Designing a nanobody against a Blautia nucleotidyltransferase domain

A phenylalanine closes the target chain, offering a large aromatic ring at one side of the binding site. The target is a nucleotidyltransferase domain-containing protein from Blautia, possibly just one domain of it, and the binder is a nanobody. All structures and binding effects here are computed predictions, not laboratory measurements.

Target sequence: MSKLMQDLIEEYVEAIKKIYGSHVRQIILYGSYARGDFRPDSDVDIMILVDMSDLELKAYAQQLSYMTYDFNMDNDLDIKPIAKSEEMESLF

Starting binder: QVQLVESGGGVVQAGGSLRLSCAASGSIFSNYDMAWYRQAPGNVRRLVAAIGRDGSRTNYEDSVRGRFTISRDNAENTVSLQMNSLKPEDTAIYYCNVGHPGVRVIYIDGSWGQGTQVTVSS

Structure prediction before any mutation:
Amino acid sequence: MSKLMQDLIEEYVEAIKKIYGSHVRQIILYGSYARGDFRPDSDVDIMILVDMSDLELKAYAQQLSYMTYDFNMDNDLDIKPIAKSEEMESLF
Amino acid sequence: QVQLVESGGGVVQAGGSLRLSCAASGSIFSNYDMAWYRQAPGNVRRLVAAIGRDGSRTNYEDSVRGRFTISRDNAENTVSLQMNSLKPEDTAIYYCNVGHPGVRVIYIDGSWGQGTQVTVSS
């Protein structure tokens, strides 16, 4: 993964933290970018684990969607975020 | 609360080897996938290697693949990182925490141990 892409992903991580604040527990890159076998048209798959209820999580969905859309358009990316509640038992 | 204690770091010449150990208090961590991370001066903490809870799946950052080996001992509730053919760019503080083989954890909030310093001199 290029330094430019690494810098963009770090910028996106900071944008996630501005949306969810102290609720962010983990941010995970998965799929082809995590394995290193991505192609130019590959999605950037990101999972966001937060310490809030499913109901609370829904309240942030529009903010995440708008931020991600703008970030993708500005940087010519196809980031596909999934936000999930992180509870010890529900995660594993 | 689970406490994570990293050990085994030190000063070694390039080409040398070190074995890091991570001890976790509390039996519930034997049910988690675990990973080693490192943070070089002026840089963010980055994934080095991850191992599944049963030890059957592993994942490595490209720069360490073939040189480092992650392993675990569930009876002793420990995770280890064997580091061979060390290079000056491997100089960092090494930490253990939860991880997921086959993915790359790029941010973790929460408690980290103090870490263990690895310094590779040329």

Numbering runs sequentially along each chain, without an antibody scheme. The binder's CDR3 loop forms backbone hydrogen bonds with target Arg25, Ile27 and Leu29, lying along that strand, while CDR1 reaches the terminal Phe92. Each variant is compared with the reference, the best design so far. Edits always name binder residues.

We begin with Asp109Gln in CDR3, where the aspartate has a salt bridge, packing and a backbone hydrogen bond with target Arg25. The variant should bind about as avidly as the reference, which stays. Glutamine loses the salt bridge but hydrogen-bonds to the backbone of target Ser22 and Val24, probably an even trade.

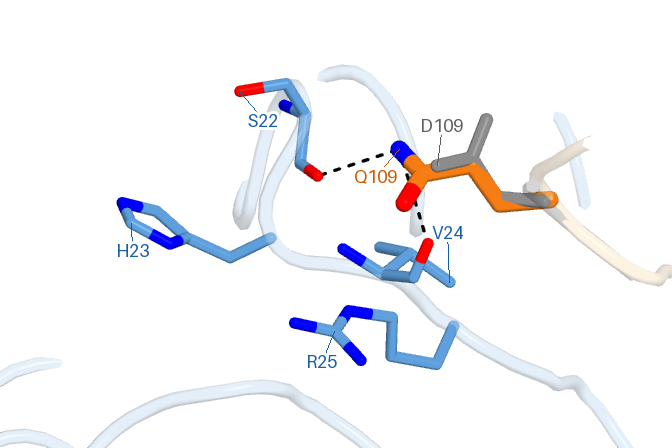
Asp109Gln beside target Ser22, Val24 and Arg25, with the old side chain gray, the new one orange and target residues blue. The close-ups each come from a single predicted structure, whose polar contacts are dashed; only those that persist from model to model count as bonds in the text.

Gly102Met adds a side chain at a CDR3 position that only grazes target Ala34. Predicted binding holds steady, and the edit is not kept. The variant cannot be placed reliably, so contacts offer no explanation.

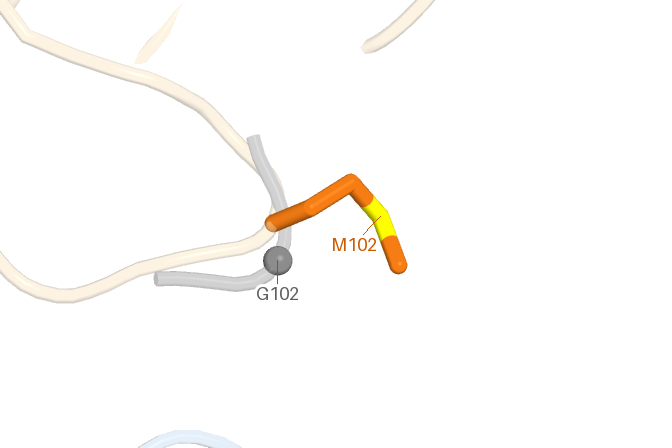
Gly102Met, with no target residue near enough to draw.

Tyr32Asn + Tyr107Met replaces two rings. In CDR1, Tyr32 rests on target Met88 and Phe92; in CDR3, Tyr107 lies against target Val13, Lys17, Val24 and Ile27. The modelled complex is destabilized, and its geometry is uncertain. Lost aromatic packing is a plausible cause, but either edit could be responsible.

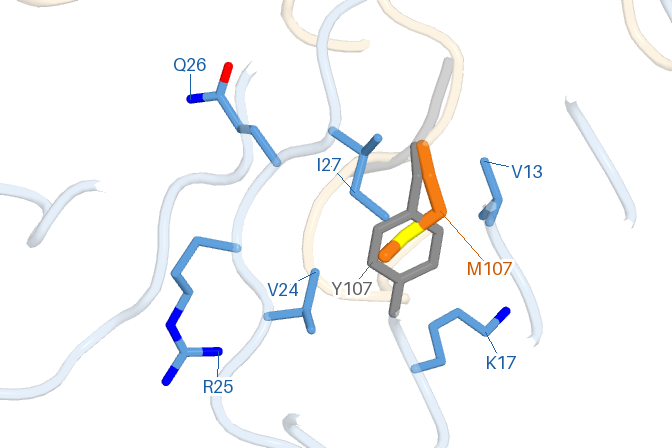
Tyr107Met with target Val13, Lys17, Val24 and Ile27.

Tyr32Leu changes only the ring that meets target Met88 and Phe92. The binder plausibly binds the same, by prediction, and the reference stands. Leucine makes no lasting contact, while binder Tyr107 gains packing on target Gln26. The ring at 32 appears dispensable.

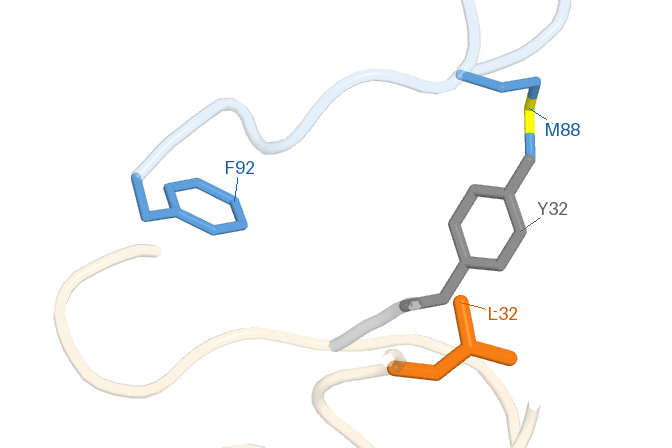
Tyr32Leu with target Met88 and Phe92.

Ile106Glu alters a CDR3 residue that packs against target Val13, Ile27 and Leu29 and pairs with the Ile27 backbone. The edit is predicted to disfavor binding, and no dependable pose emerges. A carboxylate among these hydrophobic side chains would probably give up water without finding a partner.

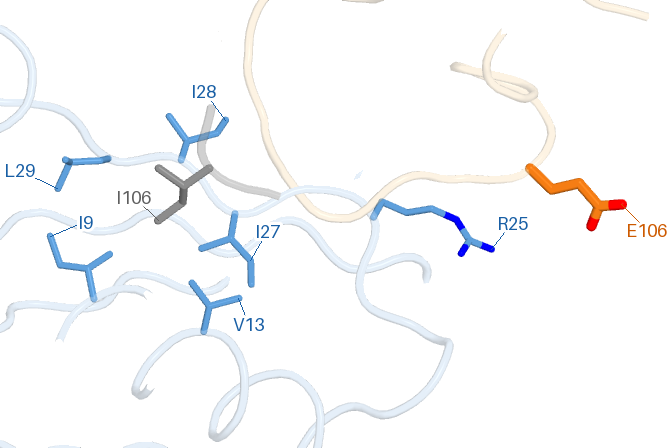
Ile106Glu overlaid on the reference pose, with target Val13, Ile27 and Leu29.

Val98Phe enlarges a CDR3 residue that just brushes target Gln26. Computed binding is down against the reference. The variant's placement is unclear, though a rigid ring may fit poorly beside this polar residue.

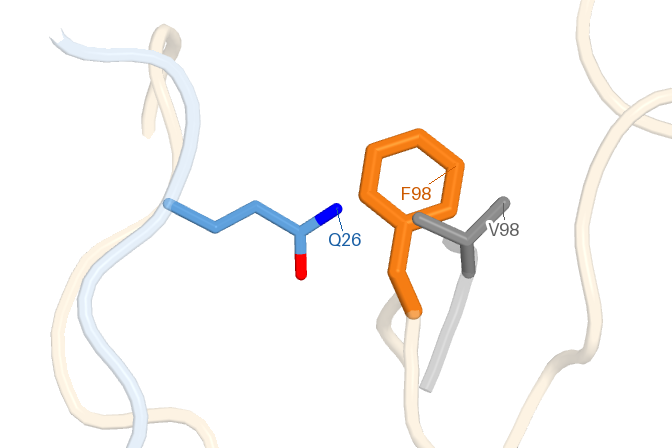
Val98Phe with target Gln26.

Tyr32Pro + Tyr107Arg again replaces the ring on target Met88 and Phe92 and the ring on target Val13, Lys17, Val24 and Ile27. This binder should bind less avidly, and it has no trustworthy pose. Since leucine is tolerated at 32, suspicion falls on losing Tyr107, although proline could also distort CDR1.

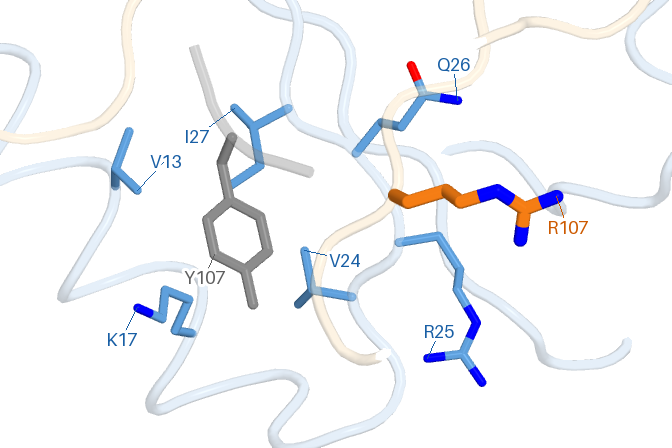
Tyr107Arg overlaid on the reference pose, with target Val13, Lys17, Val24 and Ile27.

Asp109Arg reverses the charge that pairs with target Arg25. Binding holds steady in the model, so aspartate remains. Arginine keeps the backbone bond and sits near the like charge of Arg25, but finds a salt bridge with target Asp51 and a hydrogen bond to the target Ser22 backbone. These may offset the repulsion. Elsewhere, binder Tyr32 gains target Leu91 and binder His100 loses target Phe92.

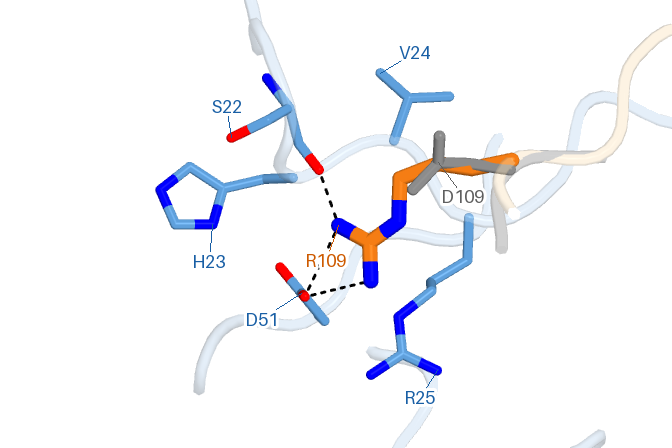
Asp109Arg with target Ser22, Arg25 and Asp51.

Tyr32Lys puts a flexible, charged chain where the ring meets target Met88 and Phe92. The modelled complex is stabilized, and this variant becomes the reference. Lysine has no persistent target contact, but binder His100 gains a hydrogen bond to target Gln26. The benefit may be indirect, and ring removal alone seems insufficient, since leucine gives no gain.

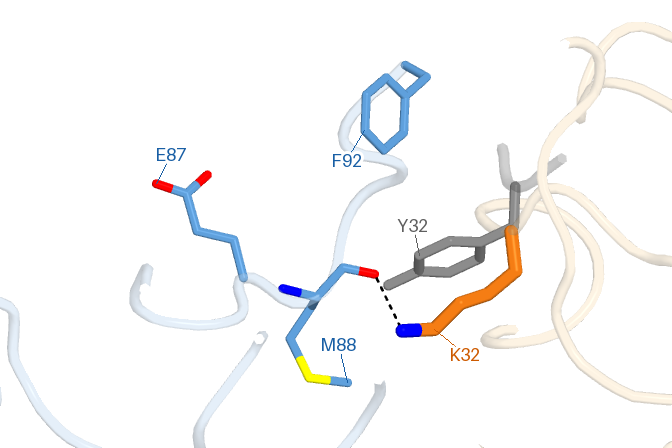
Tyr32Lys with target Glu87, Met88 and Phe92.

His100Asn + Val103Tyr changes two CDR3 residues: the histidine bonded to target Gln26, and a valine lying on target Ile28, Tyr30 and Phe92. Binding is expected to be worse. Asparagine holds no steady contact, and tyrosine reaches only the partners valine had. The lost hydrogen bond or the extra bulk could be the cost.

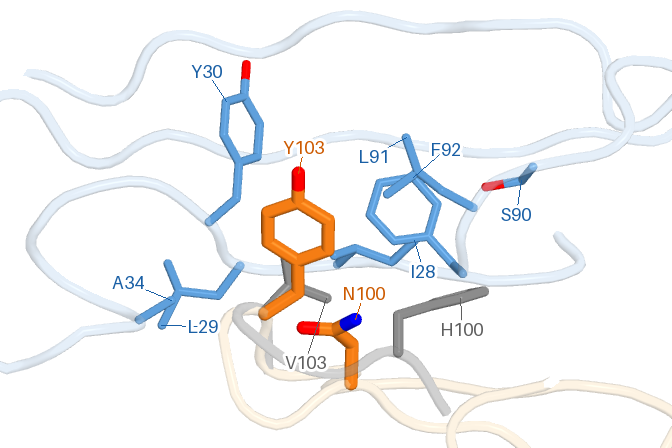
Val103Tyr and His100Asn with target Ile28, Tyr30 and Phe92.

Val98Lys + Ile106Leu changes the valine near target Gln26 and the isoleucine on target Val13, Ile27 and Leu29. The pair is predicted to favor binding and is carried forward. Lysine packs against Gln26, perhaps bending where phenylalanine cannot, and leucine adds target Ile9 to the existing contacts. Binder framework Arg46 gains a salt bridge with target Glu10, while binder His100 loses its bond to Gln26 and binder Tyr107 leaves Val13. Fuller packing may explain the gain, but neither edit is isolated.

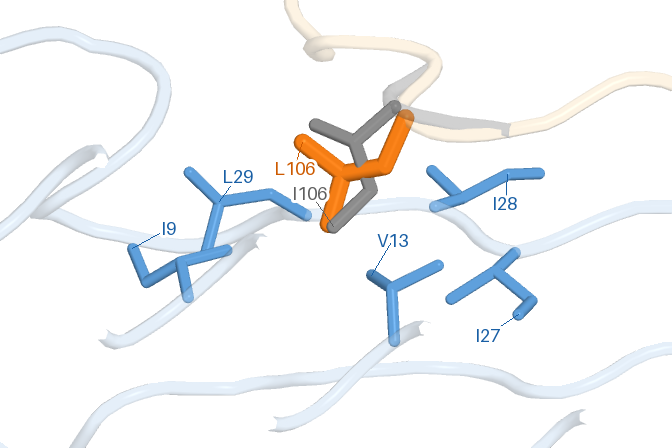
Ile106Leu with target Ile9, Val13, Ile27 and Leu29.

In Val105Ile + Asp109Gln, the CDR3 valine only skims target Gln26 and Ile27, and the aspartate now has packing and a backbone bond with target Arg25 but no salt bridge. Computed binding is up, and both edits enter the reference. Isoleucine extends lightly to target Ile28, and glutamine again bonds to the backbone of target Ser22 and Val24. Glutamine alone was neutral earlier, but with no salt bridge left to lose it may now contribute, so the credit is unresolved.

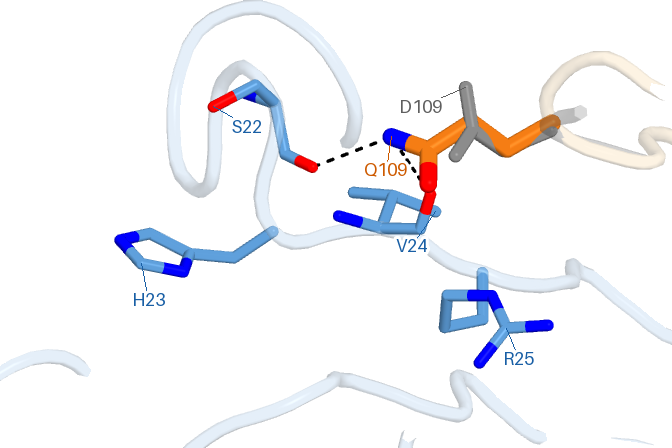
Asp109Gln with target Ser22, Val24 and Arg25.

Val103Leu + Leu106Tyr enlarges the residue on target Ile28 and Tyr30 and the one on target Ile9, Val13, Ile27 and Leu29. The variant should bind as avidly as the reference and is set aside. Leucine keeps valine's partners. Tyrosine trades packing on Ile27 for target Glu10 while keeping the backbone bond, and binder Ile105 settles on target Ile28. These patches seem to accept more bulk without rewarding it.

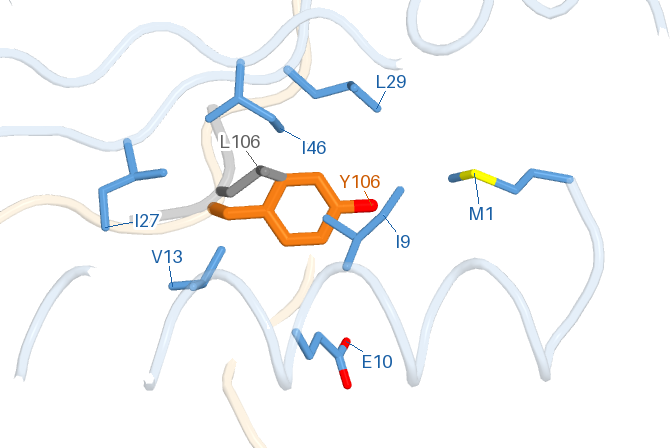
Leu106Tyr with target Ile9, Glu10, Val13, Ile27 and Leu29.

Asn59Tyr lies in CDR2, in faint contact with target Ala34. Binding drops in the model. Tyrosine touches Ala34 just as faintly, so the contacts do not account for the loss.

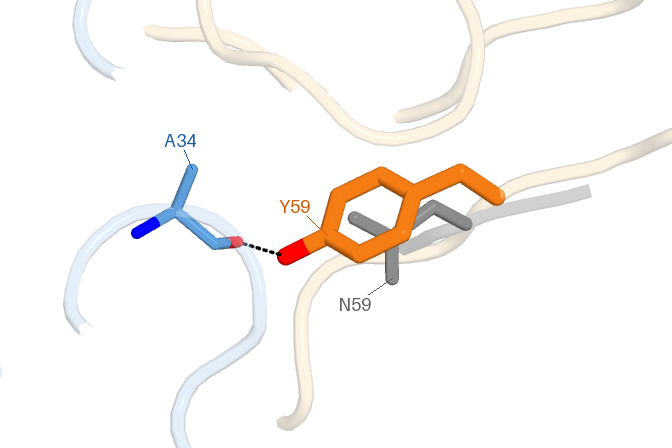
Asn59Tyr with target Ala34.

Arg104Asn shortens a CDR3 residue that packs on target Leu29 and pairs with its backbone. The modelled complex is stabilized, making this the reference. Asparagine keeps both interactions, while binder Lys32 gains a hydrogen bond to the target Phe92 backbone and binder Ile105 packs on target Ile28. A smaller, neutral side chain may let the loops seat more closely.

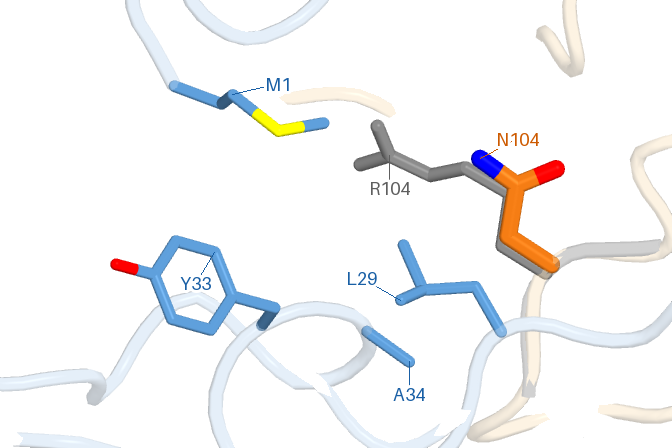
Arg104Asn with target Leu29, Tyr33 and Ala34.

Gly99Leu + Asn104Asp changes a CDR3 glycine with no regular target contact and the asparagine paired with target Leu29. Predicted binding is far worse, and the arrangement of the complex is uncertain. The loop may need glycine's flexibility, or a negative charge may be unwelcome at 104; the two cannot be separated.

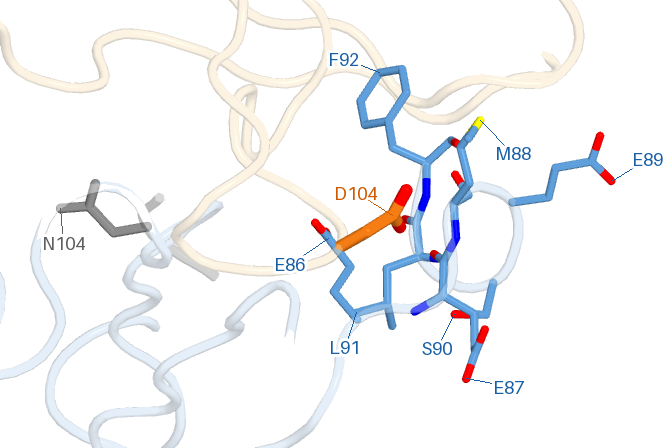
Asn104Asp overlaid on the reference pose, with target Glu86, Glu87, Glu89 and Phe92.

Ile28Ala trims the binder's own Ile28, in CDR1, which rests on target Phe92. The predicted influence on binding is neutral, and isoleucine stays. Alanine loses that contact, and binder Lys32 loses its bond to the Phe92 backbone, suggesting that neither is essential.

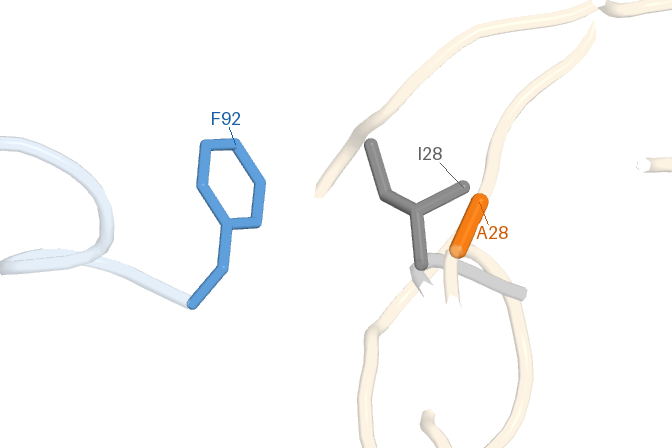
Ile28Ala with target Phe92.

The best design overall carries Tyr32Lys + Val98Lys + Arg104Asn + Val105Ile + Ile106Leu + Asp109Gln. It is predicted to bind far better than the start, with a confidently modelled interface.

Final binder: QVQLVESGGGVVQAGGSLRLSCAASGSIFSNKDMAWYRQAPGNVRRLVAAIGRDGSRTNYEDSVRGRFTISRDNAENTVSLQMNSLKPEDTAIYYCNKGHPGVNILYIQGSWGQGTQVTVSS

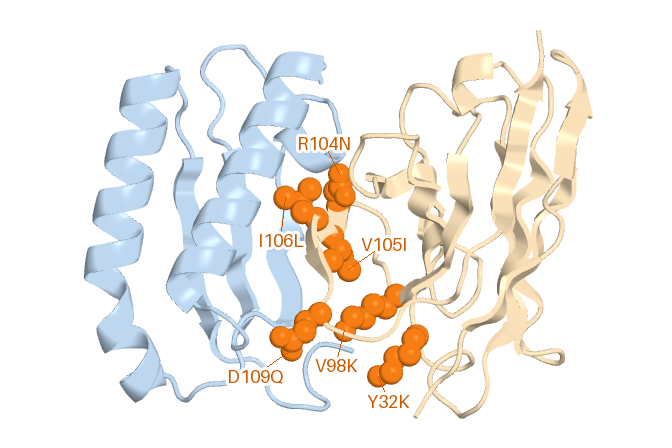
The final complex, with the target pale blue, the binder pale orange and the changed side chains as orange spheres.

The predictions favor a CDR3 that pairs its backbone with target Arg25, Ile27 and Leu29 through binder positions 104, 106, 107 and 109. They favor leucine or a similar hydrophobic residue at 106 for the patch of target Ile9, Val13, Ile27 and Leu29, and probably tyrosine at 107 against target Lys17 and Val24. Aliphatic residues at 103 and 105 cover target Ile28, with 103 also reaching Tyr30. Neutral asparagine suits 104, and 109 accepts varied polar side chains. Around the edge, the best design has lysines at 32 and 98 near target Phe92, and binder Arg46 paired with target Asp7 and Glu10. Packing by CDR1 on Phe92 appears optional.

The predictions argue against glutamate at 106, phenylalanine at 98 and tyrosine at 59. On the less certain evidence of paired edits, they also discourage replacing Tyr107, combining asparagine at 100 with tyrosine at 103 and, most strongly, combining leucine at 99 with aspartate at 104.